User: Which surface does this nanobody cover on its target, a thioredoxin family protein from Microbacteriaceae?

Target: MKLLFFASSFCEPCIQTRAVLDQASTLVPALTIAELDAVSHEAEAERAGIRSTPTVIVLDQDDAEVFRAEGVPTLNQVLVALAKAV

Starting nanobody: EVQLVESGGGLVQPGGSLRLSCAASGSISDFYAMAWYRQAPGKGRELVAGITSSDRIKYADSVKGRFTISRDNAKNTLYLQMNSLRPEDTAVYYCAFQTYSSRYRLSKDYWGQGTLVTVSS

Predicted structure:
């Protein structure tokens, strides 16, 4: 299961989100996280329809999007989304 | 691991100046982004100023024209020059460094302990 995390520099909510995702990664060893700076990865951000940072996207094994959060997600929201992506 | 130590805080009258320093235990040229944040009692933490490894700079609107961020790679130090200080600038100031935004793993954020700035007559 994969998670895309779109972030930007100087973004306090992105810092909060990274802490949540680090905790999720500890709890779910099979989780693969790709952190993408929305400015440096502009093409990927556009393809994913990113409108703000942070944005967290969970993909299933077929790379279909099963969850998206704009803003700081809770740990529980992330864990529920990962369970759906099994 | 990288340690960050802020200094230069203190008590100053309105209209005064202070220069904050953030000394890093490692080379700051390895960091992707470096910033000053502040937190007043009972409020959330907010960006004050940031600078990237490519020298792109951002200021909070409330400090533009009064504060200047800079860095000295040779001394591994980030600075914040604060001029024309106001009572609303009273806060604990933190430096924060981000090592890398990588497609294959989370970046790391490092924080200093904070230095108190009090602007009062």
């Amino acid at each position: 299961m994969k998670l895309l995390f779109f972030a930007s520099s100087f973004c306090e909510p992105c810092i909060q989100t990274r802490a949540v995702l680090d905790q999720a990664s500890t709890l779910v060893p099979a989780l693969t996280i790709a952190e993408l700076d929305a400015v440096s990865h502009e093409a990927e951000a556009e393809r994913a329809g990113i409108r703000s940072t942070p944005t967290v996207i969970v993909l299933d094994q077929d790379d279909a999007e099963v969850f998206r959060a704009e803003g700081v997600p809770t740990l529980n929201q992330v864990l529920v989304a990962l369970a759906k992506a099994v | 691991e990288v340690q960050l130590v802020e200094s230069g805080g203190g008590l100053v009258q309105p209209g005064g100046s202070l220069r904050l320093s953030c000394a890093a235990s490692g080379s700051i040229s390895d960091f992707y982004a470096m910033a000053w944040y502040r937190q007043a009692p009972g409020k959330g933490r907010e960006l004050v100023a940031g600078i990237t490894s490519s020298d792109r700079i951002k200021y909070a609107d409330s400090v533009k024209g009064r504060f200047t961020i800079s860095r000295d790679n040779a001394k591994n130090t980030l600075y914040l020059q604060m001029n024309s200080l106001r009572p609303e600038d009273t806060a604990v100031y933190y430096c924060a460094f981000q090592t890398y935004s990588s497609r294959y793993r989370l970046s790391k954020d490092y924080w200093g302990q904070g230095t108190l700035v009090t602007v009062s007559s």

Reply: It covers the target's Phe10 loop, a helical face including Glu12, Ile15 and Arg18, and the strand around Glu35. Numbering is sequential along each chain, not by an antibody scheme. All structures and binding effects here are computed rather than measured.

User: Binder Met34 in CDR1 grazes target Phe10. Does the nanobody bind worse after M34I?

Reply: Yes, it is predicted to bind far worse, with no reliable pose. This position usually faces a nanobody's core, so a branched side chain may disturb the support for CDR1.

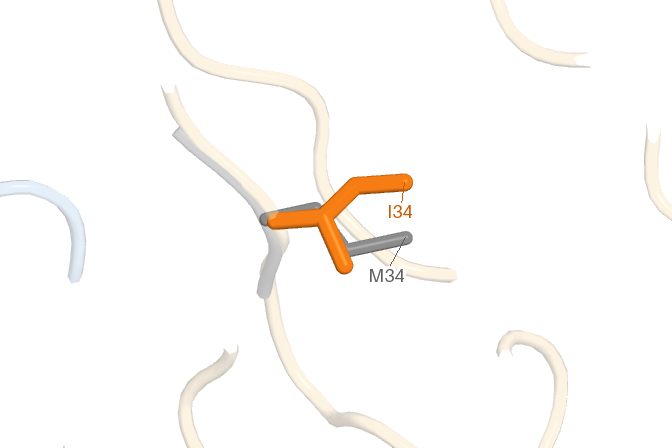
M34I is overlaid on the earlier pose, with old side chains gray, new ones orange and target residues blue throughout, though none is close enough here. Each close-up shows one of several predicted models, with close polar atoms joined by dashes; the text counts only contacts that most of the models share.

User: Is M34Q with S107G deleterious? Besides Met34's light contact, binder Ser107 in CDR3 rests against target Arg18 and hydrogen-bonds to Glu35.

Reply: Yes, strongly deleterious in the prediction, and the interface is uncertain. A buried polar group or a looser CDR3 could be responsible.

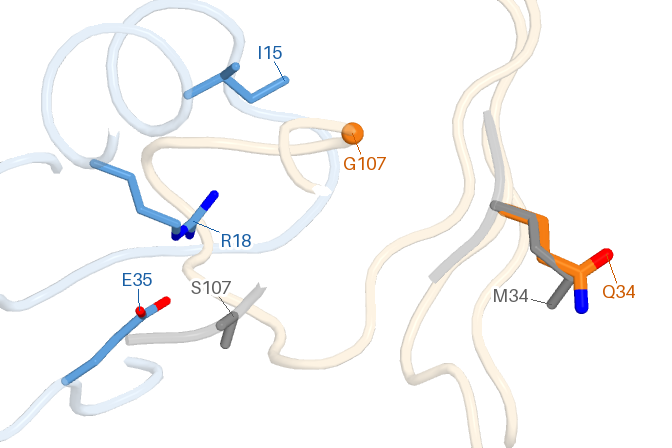
S107G and M34Q are overlaid near target Ile15, Arg18 and Glu35.

User: Binder Ser101 in CDR3 only brushes target Glu35. Which way would binding move with S101G?

Reply: Upward, the prediction says, making this mutant the running best. Gly101 still just brushes Glu35, but binder Ser107 gains a hydrogen bond to target Arg18. Glycine may let the loop settle more comfortably.

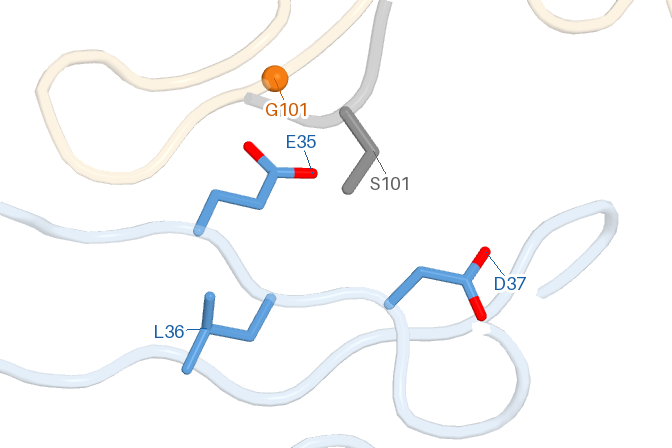
S101G appears with target Glu35, Leu36 and Asp37.

User: Binder Tyr32 in CDR1 now hydrogen-bonds to target Asp37. Is binding worse after Y32F?

Reply: No, it is predicted to be better, and the mutation is kept. Phe32 lies against Asp37, while binder Ser107 loses its packing against target Arg18. The ring apparently serves well without its hydroxyl.

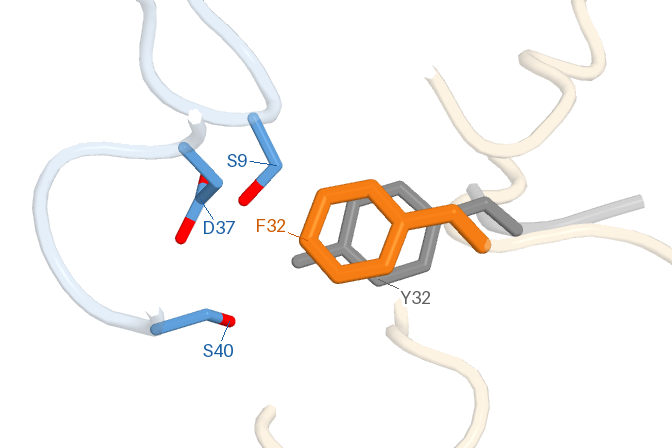
Y32F appears with target Ser9, Asp37 and Ser40.

User: Binder Met34 still grazes target Phe10. Is M34I deleterious in this new background?

Reply: Yes, predicted binding again falls steeply, with no dependable pose. So faint a contact does not explain the loss.

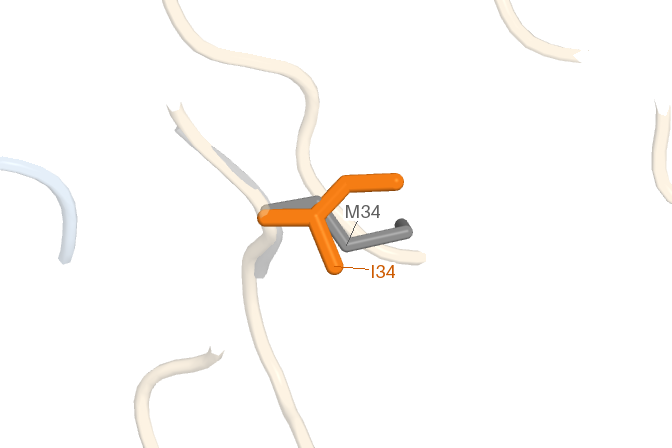
M34I is overlaid on the earlier pose, with no target residue close enough to draw.

User: Binder Ser107 hydrogen-bonds to target Arg18 and Glu35, and also holds Glu35 through its backbone. Where would S107A move binding?

Reply: Far downward, by prediction. The new contacts are uncertain, but alanine lacks the hydroxyl, and this background may depend on its bonds.

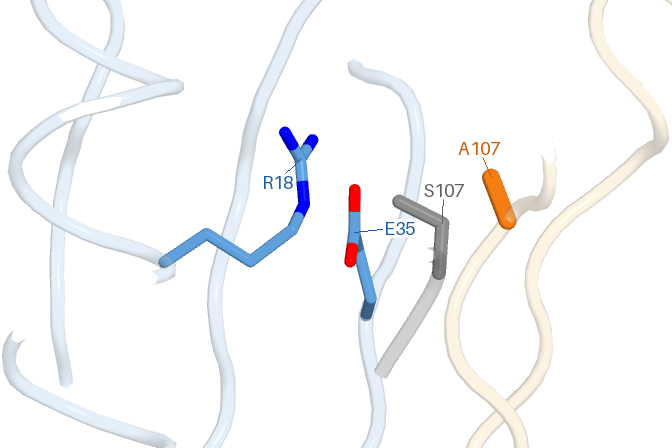
S107A appears with target Arg18 and Glu35.

User: Binder Tyr104 in CDR3 skims target Ile33 and Ala34. Does a mutant with Y104M and S107A bind worse than the running best?

Reply: Yes, it is expected to bind much worse, and cannot be placed reliably. S107A alone behaves similarly, so methionine's own effect is unclear.

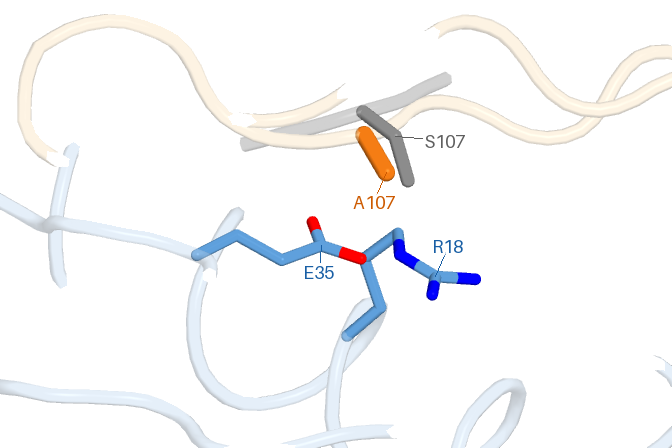
S107A is overlaid near target Arg18 and Glu35.

User: Are G50A, R56K, R105N and S107A deleterious together? Binder Gly50 and Arg56 in CDR2 graze target Phe10, while binder Arg105 and Ser107 hydrogen-bond to target Ile33 and Glu35, respectively.

Reply: Yes, severely so in the model, which finds no convincing pose. The missing serine hydroxyl may contribute, but the mutations cannot be separated.

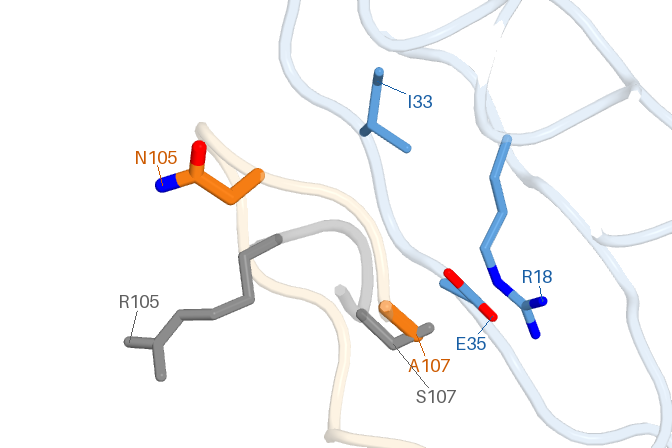
S107A and R105N appear with target Arg18, Ile33 and Glu35.

User: Binder Gln98 in CDR3 lightly contacts target Ser9, Arg18 and Glu35. If the running best acquires Q98F, where does binding go?

Reply: Sharply downward, according to the prediction, with no settled interface. A large nonpolar ring probably suits these polar surroundings poorly.

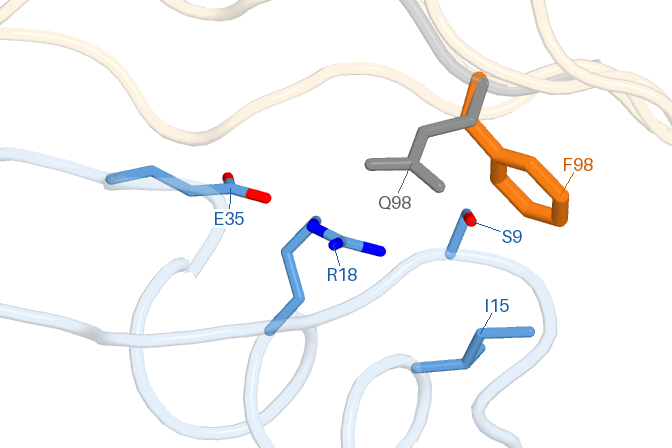
Q98F is overlaid near target Ser9, Ile15, Arg18 and Glu35.

User: Binder Arg105 pairs backbone to backbone with target Ile33. Does R105L make a worse binder?

Reply: Yes, far worse as modelled, and its placement is unclear. Leucine could make the same backbone bond, so that contact does not explain the result.

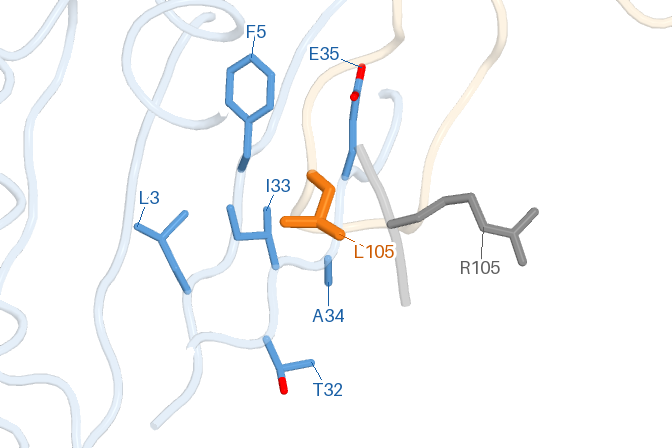
R105L is overlaid near target Phe5, Thr32, Ile33 and Ala34.

User: Is combining G50H, S102R, L106E and S107D deleterious? Binder Gly50 grazes target Phe10, and both serines hydrogen-bond to target Glu35. Binder Leu106 nestles among target Phe5, Arg18, Leu21, Asp22, Ile33 and Glu35.

Reply: Yes, the computed loss is large, with no trustworthy pose. Plausible causes include burying glutamate in a partly hydrophobic pocket and placing aspartate beside target Glu35.

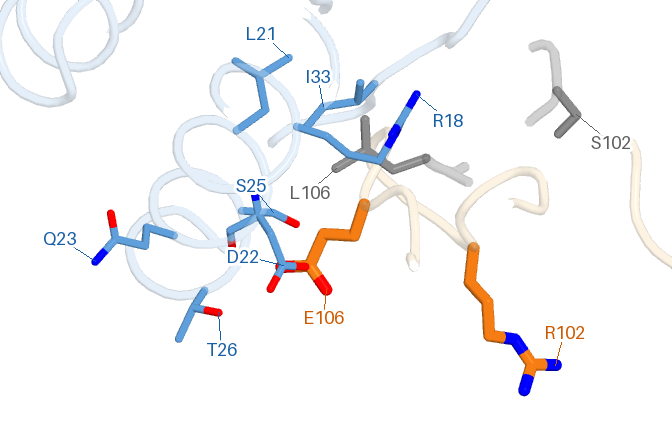
L106E and S102R are overlaid near target Arg18, Leu21, Asp22 and Ile33.

User: Binder Ser102 and Ser107 both hold target Glu35 through their backbones. Which direction would S102D with S107A take binding?

Reply: Steeply downward, the model suggests, leaving the contacts unresolved. This resembles S107A alone, so it says little about aspartate.

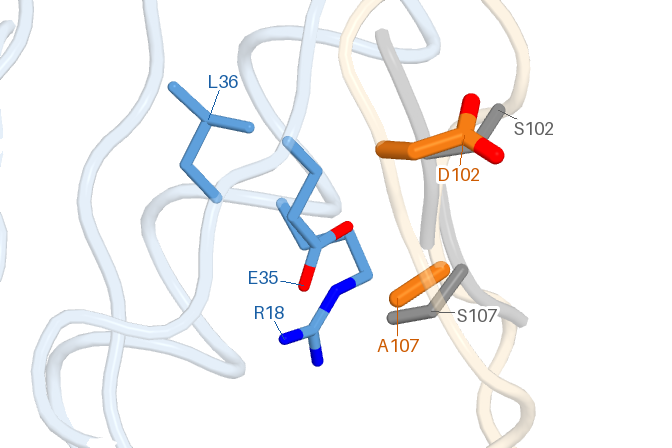
S107A and S102D are overlaid near target Arg18, Glu35 and Leu36.

User: Binder Phe32 lies against target Asp37. Is binding worse after F32K?

Reply: Yes, predicted binding is much worse, and no clear pose emerges. Although lysine could pair with aspartate, the ring's shape seems to matter more.

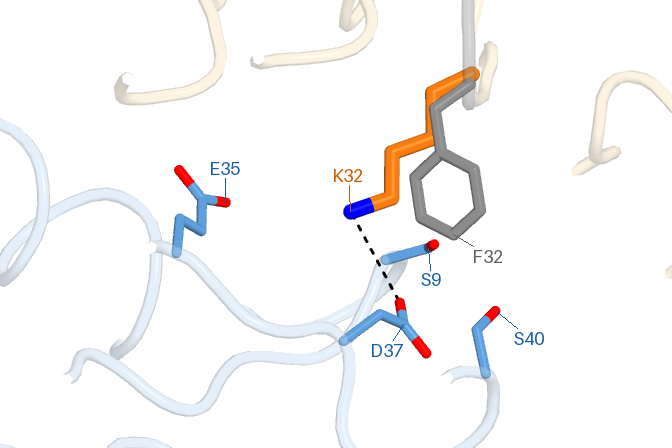
F32K appears with target Ser9, Glu35, Asp37 and Ser40.

User: Is S54D with S107A deleterious? Binder Ser54 in CDR2 has no steady target contact, while Ser107 bonds to target Arg18 and Glu35.

Reply: No, it is predicted to be advantageous, and both mutations join the running best. Ala107 rests against Arg18 and keeps the backbone bond to Glu35, while binder Tyr37 loses its packing against target Ile15. Since S107A alone fares badly, Asp54 appears to make the difference, though the contacts do not show how.

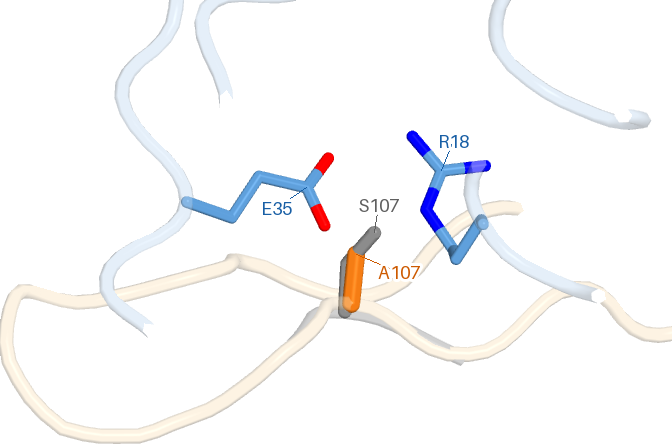
S107A appears with target Arg18 and Glu35.

User: Where would F32V, Q98R, Y104N and A107Y move binding? Binder Phe32 meets target Asp37, binder Gln98 and Ala107 press against target Arg18, and binder Tyr104 skims the target strand.

Reply: Far downward in the prediction, without a credible pose. Losing the ring at 32, putting positive charge beside Arg18 or crowding position 107 could each contribute.

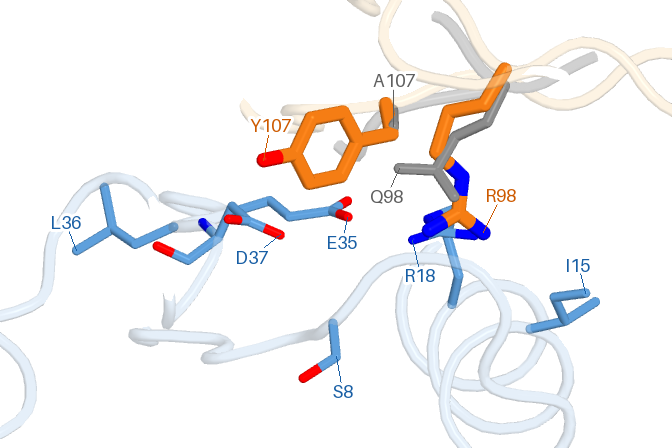
Q98R and A107Y are overlaid near target Ile15, Arg18, Glu35 and Asp37.

User: Binder Leu106 fills the pocket by target Phe5, and binder Ala107 adjoins target Arg18. Do L106Y and A107K make a worse binder?

Reply: Yes, a far worse one is predicted, with uncertain contacts. Tyrosine may overfill the pocket, or lysine may repel Arg18.

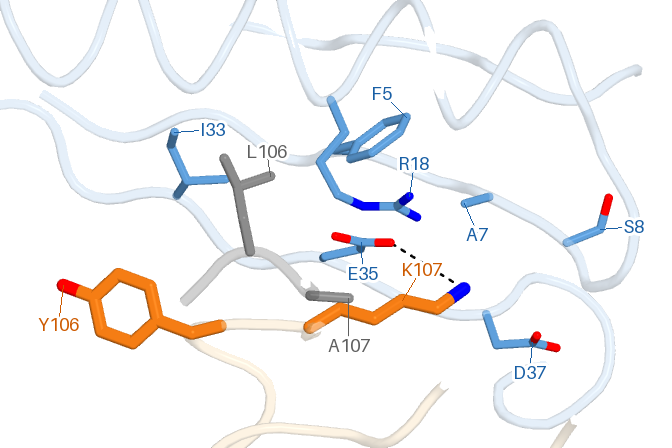
L106Y and A107K appear with target Phe5, Arg18, Ile33 and Glu35.

User: Are M34I, R56Y, Y100E and S102D deleterious together? Binder Met34 grazes target Phe10, and binder Arg56 now leans on target Val39. In CDR3, Tyr100 has no steady contact, and Ser102 pairs with the backbone of target Glu35.

Reply: No, they are computed to be advantageous, and all are kept. Ile34 and Tyr56 graze Phe10, Glu100 has no steady partner, and Asp102 retains the backbone bond. Binder Tyr37 and Arg45 gain packing against target Ile15 and Glu12, respectively, suggesting a better-seated framework. No single mutation can take the credit, but Ile34 is evidently tolerated in this company.

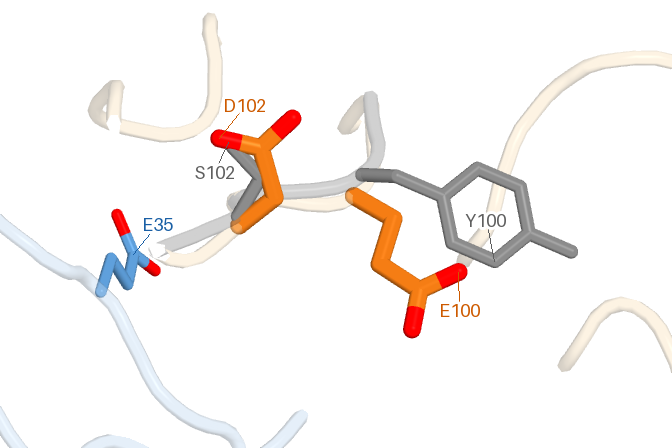
S102D and Y100E appear with target Glu35.

User: Binder Asp109 in CDR3 touches target Ile15 and forms a salt bridge with target Arg18. Which way would D109I move binding?

Reply: Sharply downward, as modelled, so the running best stands. The pose is uncertain, but isoleucine cannot form that salt bridge, which likely accounts for the loss.

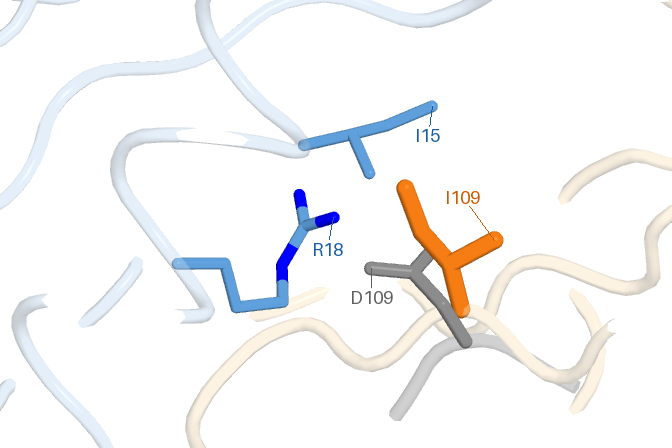
D109I is overlaid near target Ile15 and Arg18.

User: Which design is best overall?

Reply: It carries Y32F, M34I, S54D, R56Y, Y100E, S101G, S102D and S107A. It is predicted to bind far better than the start, with a confidently modelled interface.

Final nanobody: EVQLVESGGGLVQPGGSLRLSCAASGSISDFFAIAWYRQAPGKGRELVAGITSDDYIKYADSVKGRFTISRDNAKNTLYLQMNSLRPEDTAVYYCAFQTEGDRYRLAKDYWGQGTLVTVSS

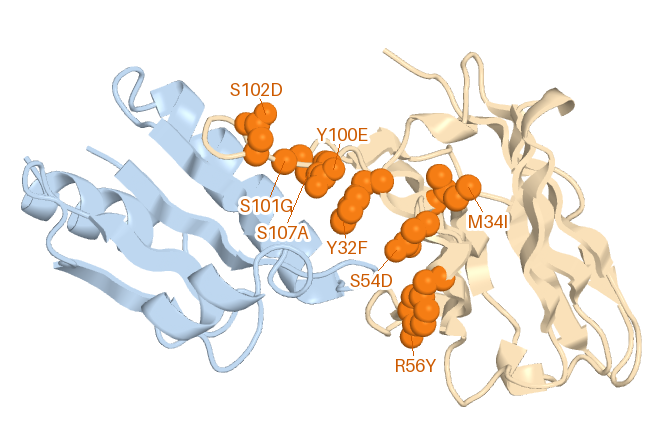
The whole final complex shows the target in pale blue, the binder in pale orange and the changed side chains as orange spheres.

User: What does this target want from a binder?

Reply: The predictions favor a CDR3 whose backbone at 102, 105 and 107 hydrogen-bonds to the target strand at Ile33 and Glu35. They favor leucine at 106 for the pocket by target Phe5 and Leu21, an acid at 109 for target Arg18, and phenylalanine at 32 against target Asp37. Glycine suits binder position 101, while 107 takes serine, or alanine when accompanied by Asp54.

Other modelled contacts go untested. Binder Ala33, Ala35, Leu47, Thr52 and Lys58 surround target Phe10, and the binder's aromatic Tyr37 and Trp111 cover target Ile15. Binder Arg45 and Arg103 form salt bridges with target Glu12 and Glu44, respectively.

In the binder, the predictions disfavor lysine at 32, phenylalanine at 98, leucine at 105 and isoleucine at 109. Bulkier or charged residues at 106 and 107 also look risky, though they appear only in combinations. M34I and S107A are best avoided alone, since the predictions favor them only alongside other mutations.